Student: The most distinctive residue at this site looks like a phenylalanine in a loop, just after an aspartate and an arginine. It belongs to formylmethanofuran dehydrogenase subunit D from Methanosarcinales.

The target sequence is: MALDVSKFIKAPEYDIKIITRRDVFQASACEEDRFSDECMELSTLIVLDAAEMKRMGIQDGINVRLTSKWGSVVVRARVSPREEQKGLGFMVNGLWVNALVPDETPDGIPAFKDIEAKITISKDKITGIQELLLL

The starting 74-residue minibinder is: SKLRRLLRIMADLFPDDDYDEIESMASIGNARDLKKAMEKYFKKRQKKMTARERKQIKKLLPQFIKQAAIIFNQ

A model of the two together, with the target as the first chain:
Amino acid sequence: MALDVSKFIKAPEYDIKIITRRDVFQASACEEDRFSDECMELSTLIVLDAAEMKRMGIQDGINVRLTSKWGSVVVRARVSPREEQKGLGFMVNGLWVNALVPDETPDGIPAFKDIEAKITISKDKITGIQELLLL
Amino acid sequence: SKLRRLLRIMADLFPDDDYDEIESMASIGNARDLKKAMEKYFKKRQKKMTARERKQIKKLLPQFIKQAAIIFNQ
Repeated sequence: MALDVSKFIKAPEYDIKIITRRDVFQASACEEDRFSDECMELSTLIVLDAAEMKRMGIQDGINVRLTSKWGSVVVRARVSPREEQKGLGFMVNGLWVNALVPDETPDGIPAFKDIEAKITISKDKITGIQELLLL
Repeated sequence: SKLRRLLRIMADLFPDDDYDEIESMASIGNARDLKKAMEKYFKKRQKKMTARERKQIKKLLPQFIKQAAIIFNQ
């Protein structure tokens, strides 16, 4: 019987800045059916620069945990099709990225474009809507 | 606050929300009135949704109501 040593090794954490942006494919899919697999999948991605993913040891398509001062979610990491600035991650607006921002709306319309977060590899499932309600 | 977080999640389920409506619900002080407001909010917004979407929304509404009750019982 071999011990599962992965429980004794803490995965490295890296600093990232999360930029929210629009994605026409996600917007189209979610307009058609907000709960479709396509809408849900596109809403639960963080897109990263290929070189940054190599530096962080993050393979394309694995789950990562994003943690800010305000919350934590598990999403899937995907490689950007183009070179991106070092230290950035890109997510669409929606339920998952909004779990990482404060609840205050000082004039009713907060748009947080730059979110300071930590990223680490996670074995947990992508955070579901019901899990968001519990936090 | 937990109430504002709950309402933010609710608003994010639907596109193009009226944040004045959300802020109005944030000043509701009891679970019963909040439940009625959330039911009205869901009903108003699902008119433009597909039958599949409405089915999923119907599953989520009780969970929002449960969280509202927990918030006011704390």

Tutor: That is the target's Phe35, which meets the binder's helix 4 and the end of helix 1. Helix 1 also reaches target Leu95, Asp103 and the leucine-rich tail. Every structure and binding outcome here is computed rather than measured. Each candidate mutates the baseline, the best binder so far.

Student: Is Arg4→Tyr/Leu13→Phe/Arg52→Ser expected to enhance or reduce affinity?

Tutor: It is expected to reduce it. Tyr4 reaches target Pro106, and Phe13 extends beyond Phe35 to Leu95 and Ile129, but Ser52 replaces a salt bridge to Asp33 with a hydrogen bond. The extra packing may not repay that loss.

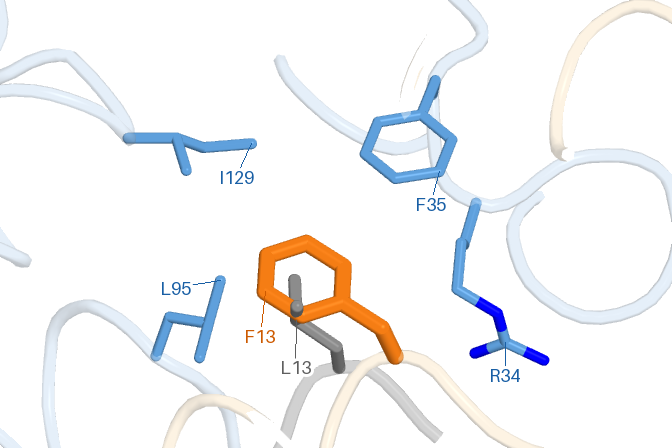
Leu13→Phe near target Arg34, Phe35, Leu95 and Ile129, with the old side chain gray, the new orange and target residues blue. These views use one predicted model apiece and draw its polar contacts as dashes; the text goes by what most predictions agree on, which may be fewer bonds.

Student: Is binding lost with Arg5→Leu?

Tutor: Yes, predicted binding declines sharply, with no reliable bound arrangement. In helix 1, Arg5 forms a salt bridge with target Asp103 and hydrogen bonds to the Trp70 and Leu135 backbones. Leucine's side chain can do neither, suggesting this spot needs some polarity.

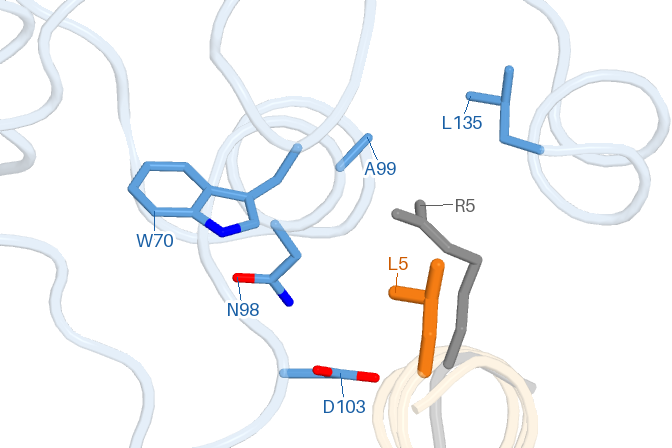
Arg5→Leu near target Trp70, Asp103 and Leu135.

Student: If Leu6→Tyr/Arg52→Leu/Phe64→Ala were the only difference from the baseline, would binding stay the same?

Tutor: No, it is predicted to decrease. Tyr6 gains a hydrogen bond to target Leu133's backbone, but Ala64 stops covering that leucine and Leu52 gives up the Asp33 salt bridge. The binder's Ile9 also loses packing, so blame is hard to assign.

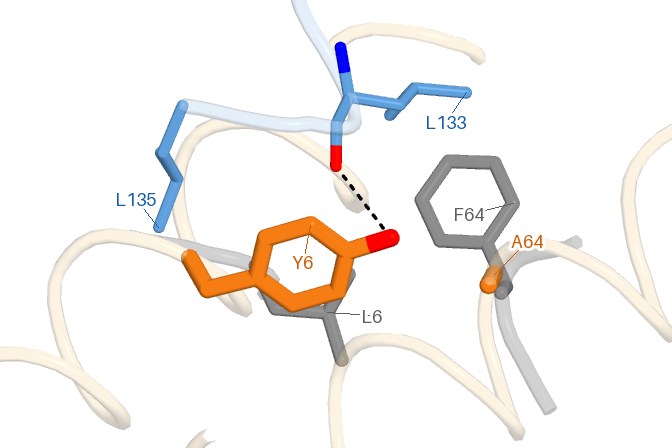
Leu6→Tyr/Phe64→Ala near target Leu133 and Leu135.

Student: What's the likely effect of Glu23→Phe/Glu53→Gln/Ile57→Val?

Tutor: Likely a loss in binding, and the placement becomes uncertain. In the baseline, Glu23 hydrogen-bonds to target Thr105, Glu53 to the Arg34 backbone, and Ile57 rests against Phe35. Disturbing these may outweigh removing Glu53's negative charge beside target Asp33.

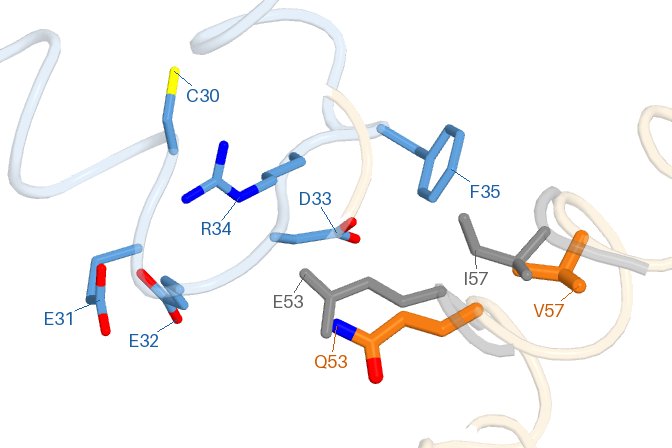
Glu53→Gln/Ile57→Val near target Asp33, Arg34 and Phe35.

Student: What would you expect Phe64→Leu to do to binding strength, if anything?

Tutor: Probably weaken it. Both side chains reach from helix 4 to target Leu133, so the contacts alone don't explain it. The broader ring may cover that leucine better or support the binder's fold.

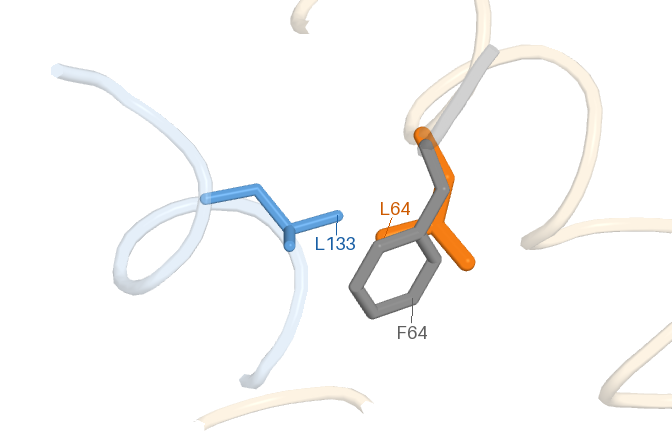
Phe64→Leu beside target Leu133.

Student: What verdict would you give Arg5→Tyr/Asp12→Val/Phe14→Trp?

Tutor: Neutral; predicted binding is about flat, so the baseline stays. Tyr5 loses the salt bridge but keeps touching target Leu135 and hydrogen-bonds to Leu132's backbone. Val12 trades a hydrogen bond with target Asn98 for a backbone one with Arg34, which Trp14 only grazes. Gains and losses may cancel.

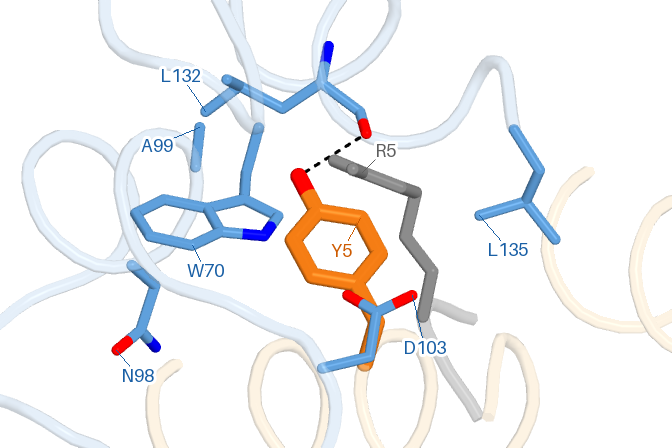
Arg5→Tyr near target Asp103, Leu132 and Leu135.

Student: Should Arg52→Asn/Glu53→Tyr enhance or reduce affinity?

Tutor: The prediction is a reduction. Tyr53 lies against the target's Asp33–Phe35 loop without glutamate's backbone hydrogen bond, and Asn52 loses the salt bridge. This loop seems to need polar partners as well as packing.

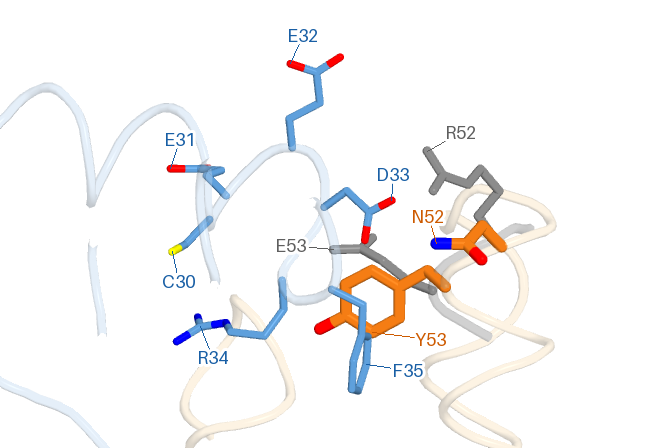
Arg52→Asn/Glu53→Tyr near target Asp33, Arg34 and Phe35.

Student: Do we lose binding with Leu6→Lys/Ile57→Lys?

Tutor: No, it's roughly preserved in the model, and neither mutation is kept. Lys57 leaves target Phe35, while Lys6, replacing a marginal contact, hydrogen-bonds to the Leu133 and Leu135 backbones. The binder's Phe14 now meets Phe35, perhaps compensating.

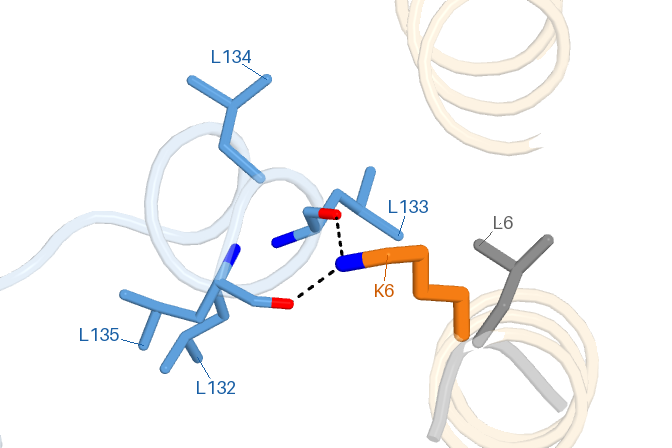
Leu6→Lys beside target Leu132 through Leu135.

Student: With only Arg5→Ser/Phe14→Tyr/Gln67→Tyr changed, would binding remain the same?

Tutor: No, it is predicted to fall steeply, with no trustworthy placement. Phe14 and Gln67 only brush the target in the baseline, so I suspect position 5: serine is polar, but probably too short to span target Asp103 and Leu135.

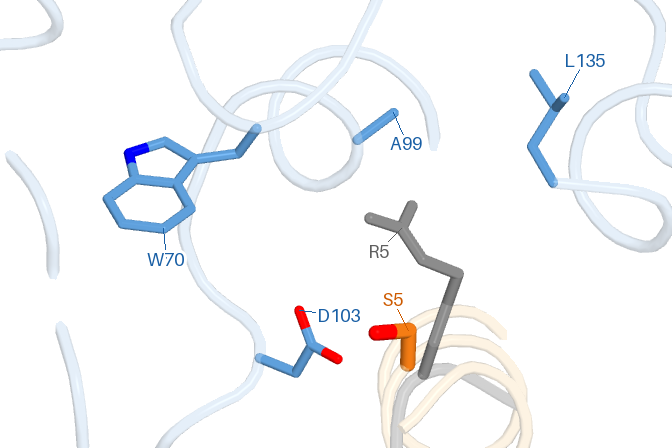
Arg5→Ser, laid onto the earlier design's pose, near target Trp70, Asp103 and Leu135.

Student: What effect is Arg4→His/Ile9→Arg/Gln67→Glu likely to have?

Tutor: Likely a large loss, leaving the complex poorly defined. Arg4 and Gln67 are peripheral, whereas Ile9 nestles among target Leu95, Leu132 and Leu133. Burying a charge there is a plausible cause, though it isn't tested alone.

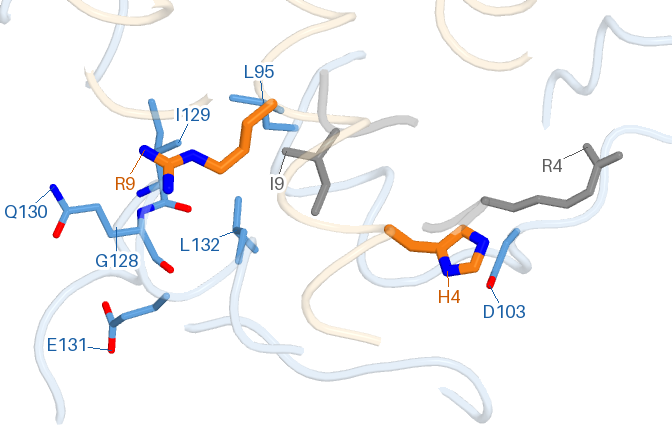
Arg4→His/Ile9→Arg, laid onto the earlier design's pose, near target Leu95, Asp103 and Leu132.

Student: What do you expect Arg5→Lys to do to the strength of binding?

Tutor: Probably strengthen it, and this becomes the baseline. Lys5 still lies against target Asp103 and Leu135, though without arginine's salt bridge and hydrogen bonds. The binder's Leu6 now meets Leu135, and Gln67 hydrogen-bonds to target Leu133's backbone. A slimmer positive side chain may let the tail settle closer.

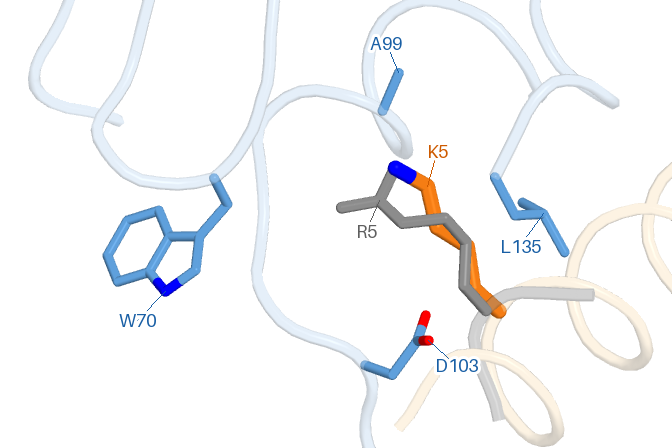
Arg5→Lys near target Trp70, Asp103 and Leu135.

Student: What's your verdict on Glu53→Gln/Gln56→Leu/Ile71→Phe?

Tutor: Very unfavourable; predicted binding drops far, and no dependable pose emerges. Ile71 hardly reaches the target, but Glu53 and Gln56 both flank its Phe35. Glu53→Gln again accompanies a loss, though never in isolation.

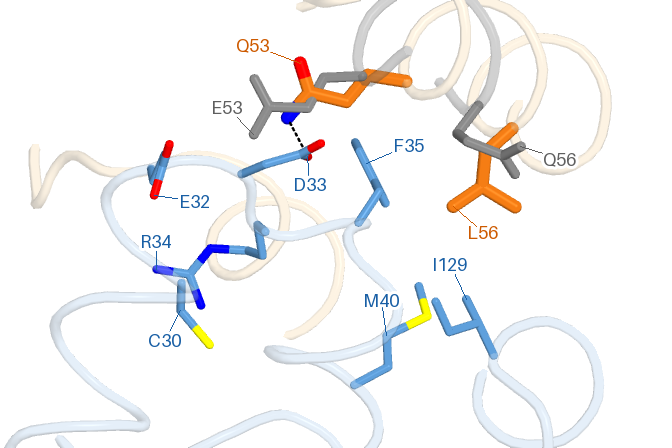
Glu53→Gln/Gln56→Leu near target Asp33, Arg34 and Phe35.

Student: Is Phe14→Ser/Glu53→Leu/Gln63→His expected to raise or lower affinity?

Tutor: It is expected to lower it greatly, with the binder's position unresolved. In this baseline, Phe14 touches target Phe35, Glu53 bonds to Arg34's backbone and Gln63 meets Gln130. Removing both a ring and a hydrogen-bonding group may loosen the hold on the loop.

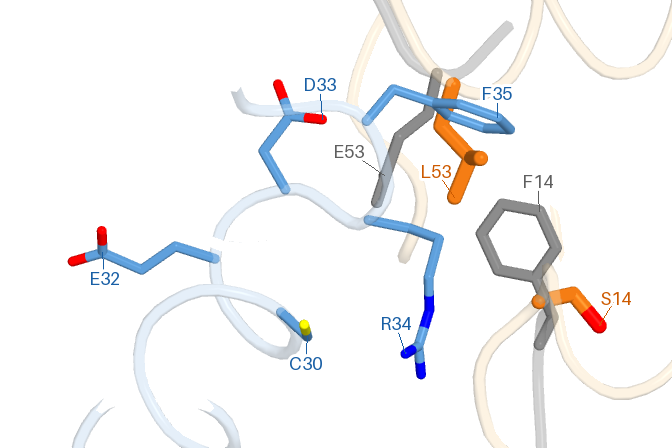
Phe14→Ser/Glu53→Leu, laid onto the earlier design's pose, near target Asp33, Arg34 and Phe35.

Student: Is binding lost with Tyr19→Leu/Glu39→Lys/Arg52→His?

Tutor: No, the prediction is a gain, and all three mutations carry forward. His52 replaces the salt bridge to target Asp33 with a hydrogen bond and adds packing against Phe35, a pairing that serine, leucine and asparagine don't achieve here. Positions 19 and 39 make no lasting target contact but could contribute indirectly.

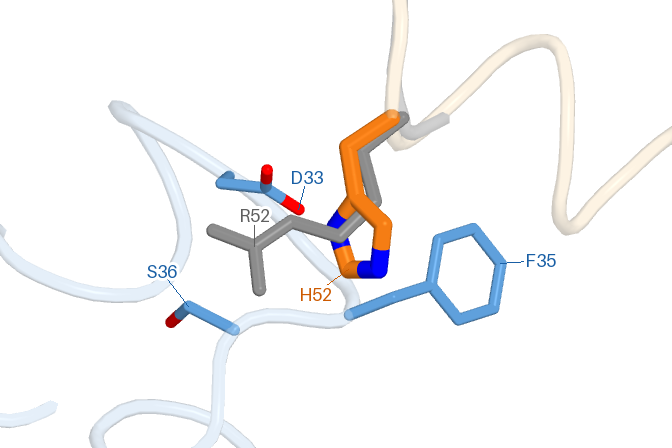
Arg52→His near target Asp33, Phe35 and Ser36.

Student: If Arg8→Asn/Leu13→Phe/Leu60→Ile were the only change, would binding hold steady?

Tutor: No, modelled binding decreases sharply, without a convincing pose. Arg8 bonds to target Pro102's backbone, which shorter asparagine may not reach. Leu13 and Leu60 both press on target Phe35, so reshaping them may spoil a close fit.

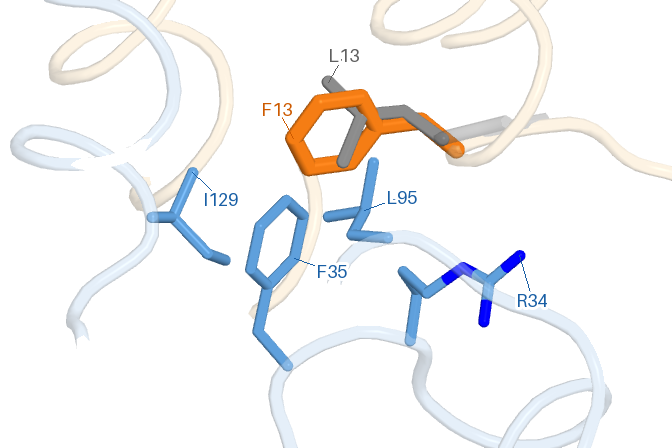
Leu13→Phe near target Arg34, Phe35, Leu95 and Ile129.

Student: What's the likely result of Gln56→Asn/Lys66→Arg?

Tutor: Likely a gain in binding, so both join the baseline. Asn56 touches target Phe35 just as glutamine does, position 66 stays off the interface, and the binder's Asp16 even approaches the like-charged target Glu31. The contacts don't account for the improvement.

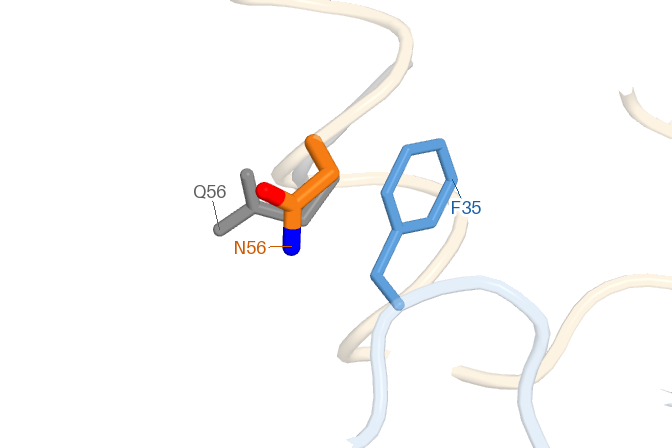
Gln56→Asn beside target Phe35.

Student: How would you expect Lys2→Leu/Lys5→His to affect binding, if at all?

Tutor: Probably weaken it. Leu2 keeps the contact with target Leu135, and His5 adds hydrogen bonds to Asp103 and Leu132's backbone. However, the binder's Leu6 and Gln67 lose the tail contacts that arrive with Lys5. That, or the reduced positive charge, may be the cost.

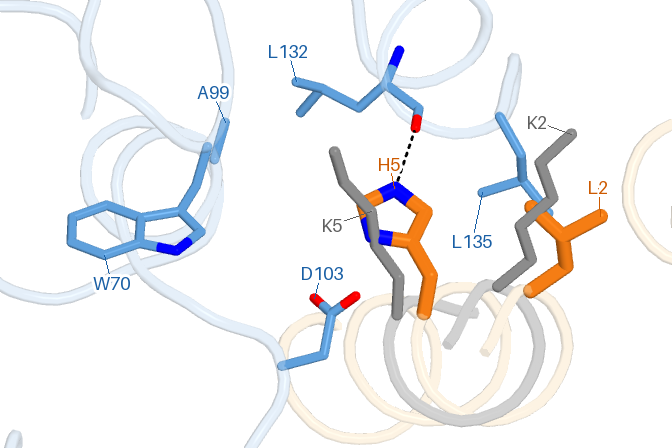
Lys2→Leu/Lys5→His near target Asp103, Leu132 and Leu135.

Student: Which design is best overall?

Tutor: The one carrying Arg5→Lys/Tyr19→Leu/Glu39→Lys/Arg52→His/Gln56→Asn/Lys66→Arg. It is predicted to bind far better than the start, with a confidently modelled interface.

Its sequence is: SKLRKLLRIMADLFPDDDLDEIESMASIGNARDLKKAMKKYFKKRQKKMTAHERKNIKKLLPQFIRQAAIIFNQ

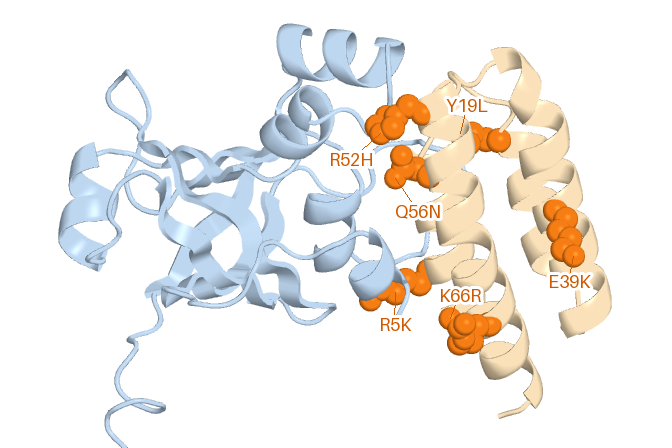
The final complex, with the target pale blue, the binder pale orange and side chains differing from the start as orange spheres.

Student: So what does this target want from a binder?

Tutor: The predictions favor a close fit around target Phe35, from the binder's hydrophobic Leu13, Ile57 and Leu60 alongside His52 and Asn56. They favor polar partners for that loop too: His52 for Asp33, and Glu53 for the Arg34 backbone, despite the neighbouring negative charge.

At the target's leucines, they favor hydrophobic Ile9 against Leu95 and Leu133, and aromatic Phe64 over Leu133, with Gln67 bonding to that residue's backbone. Between target Asp103 and Leu135, they favor long, slim, positive Lys5.

They argue against leucine at binder position 5 and against shrinking Phe64. More tentatively, since these changes come in combinations, they disfavor serine at 5, a charge at 9, phenylalanine at 13 and replacing Glu53.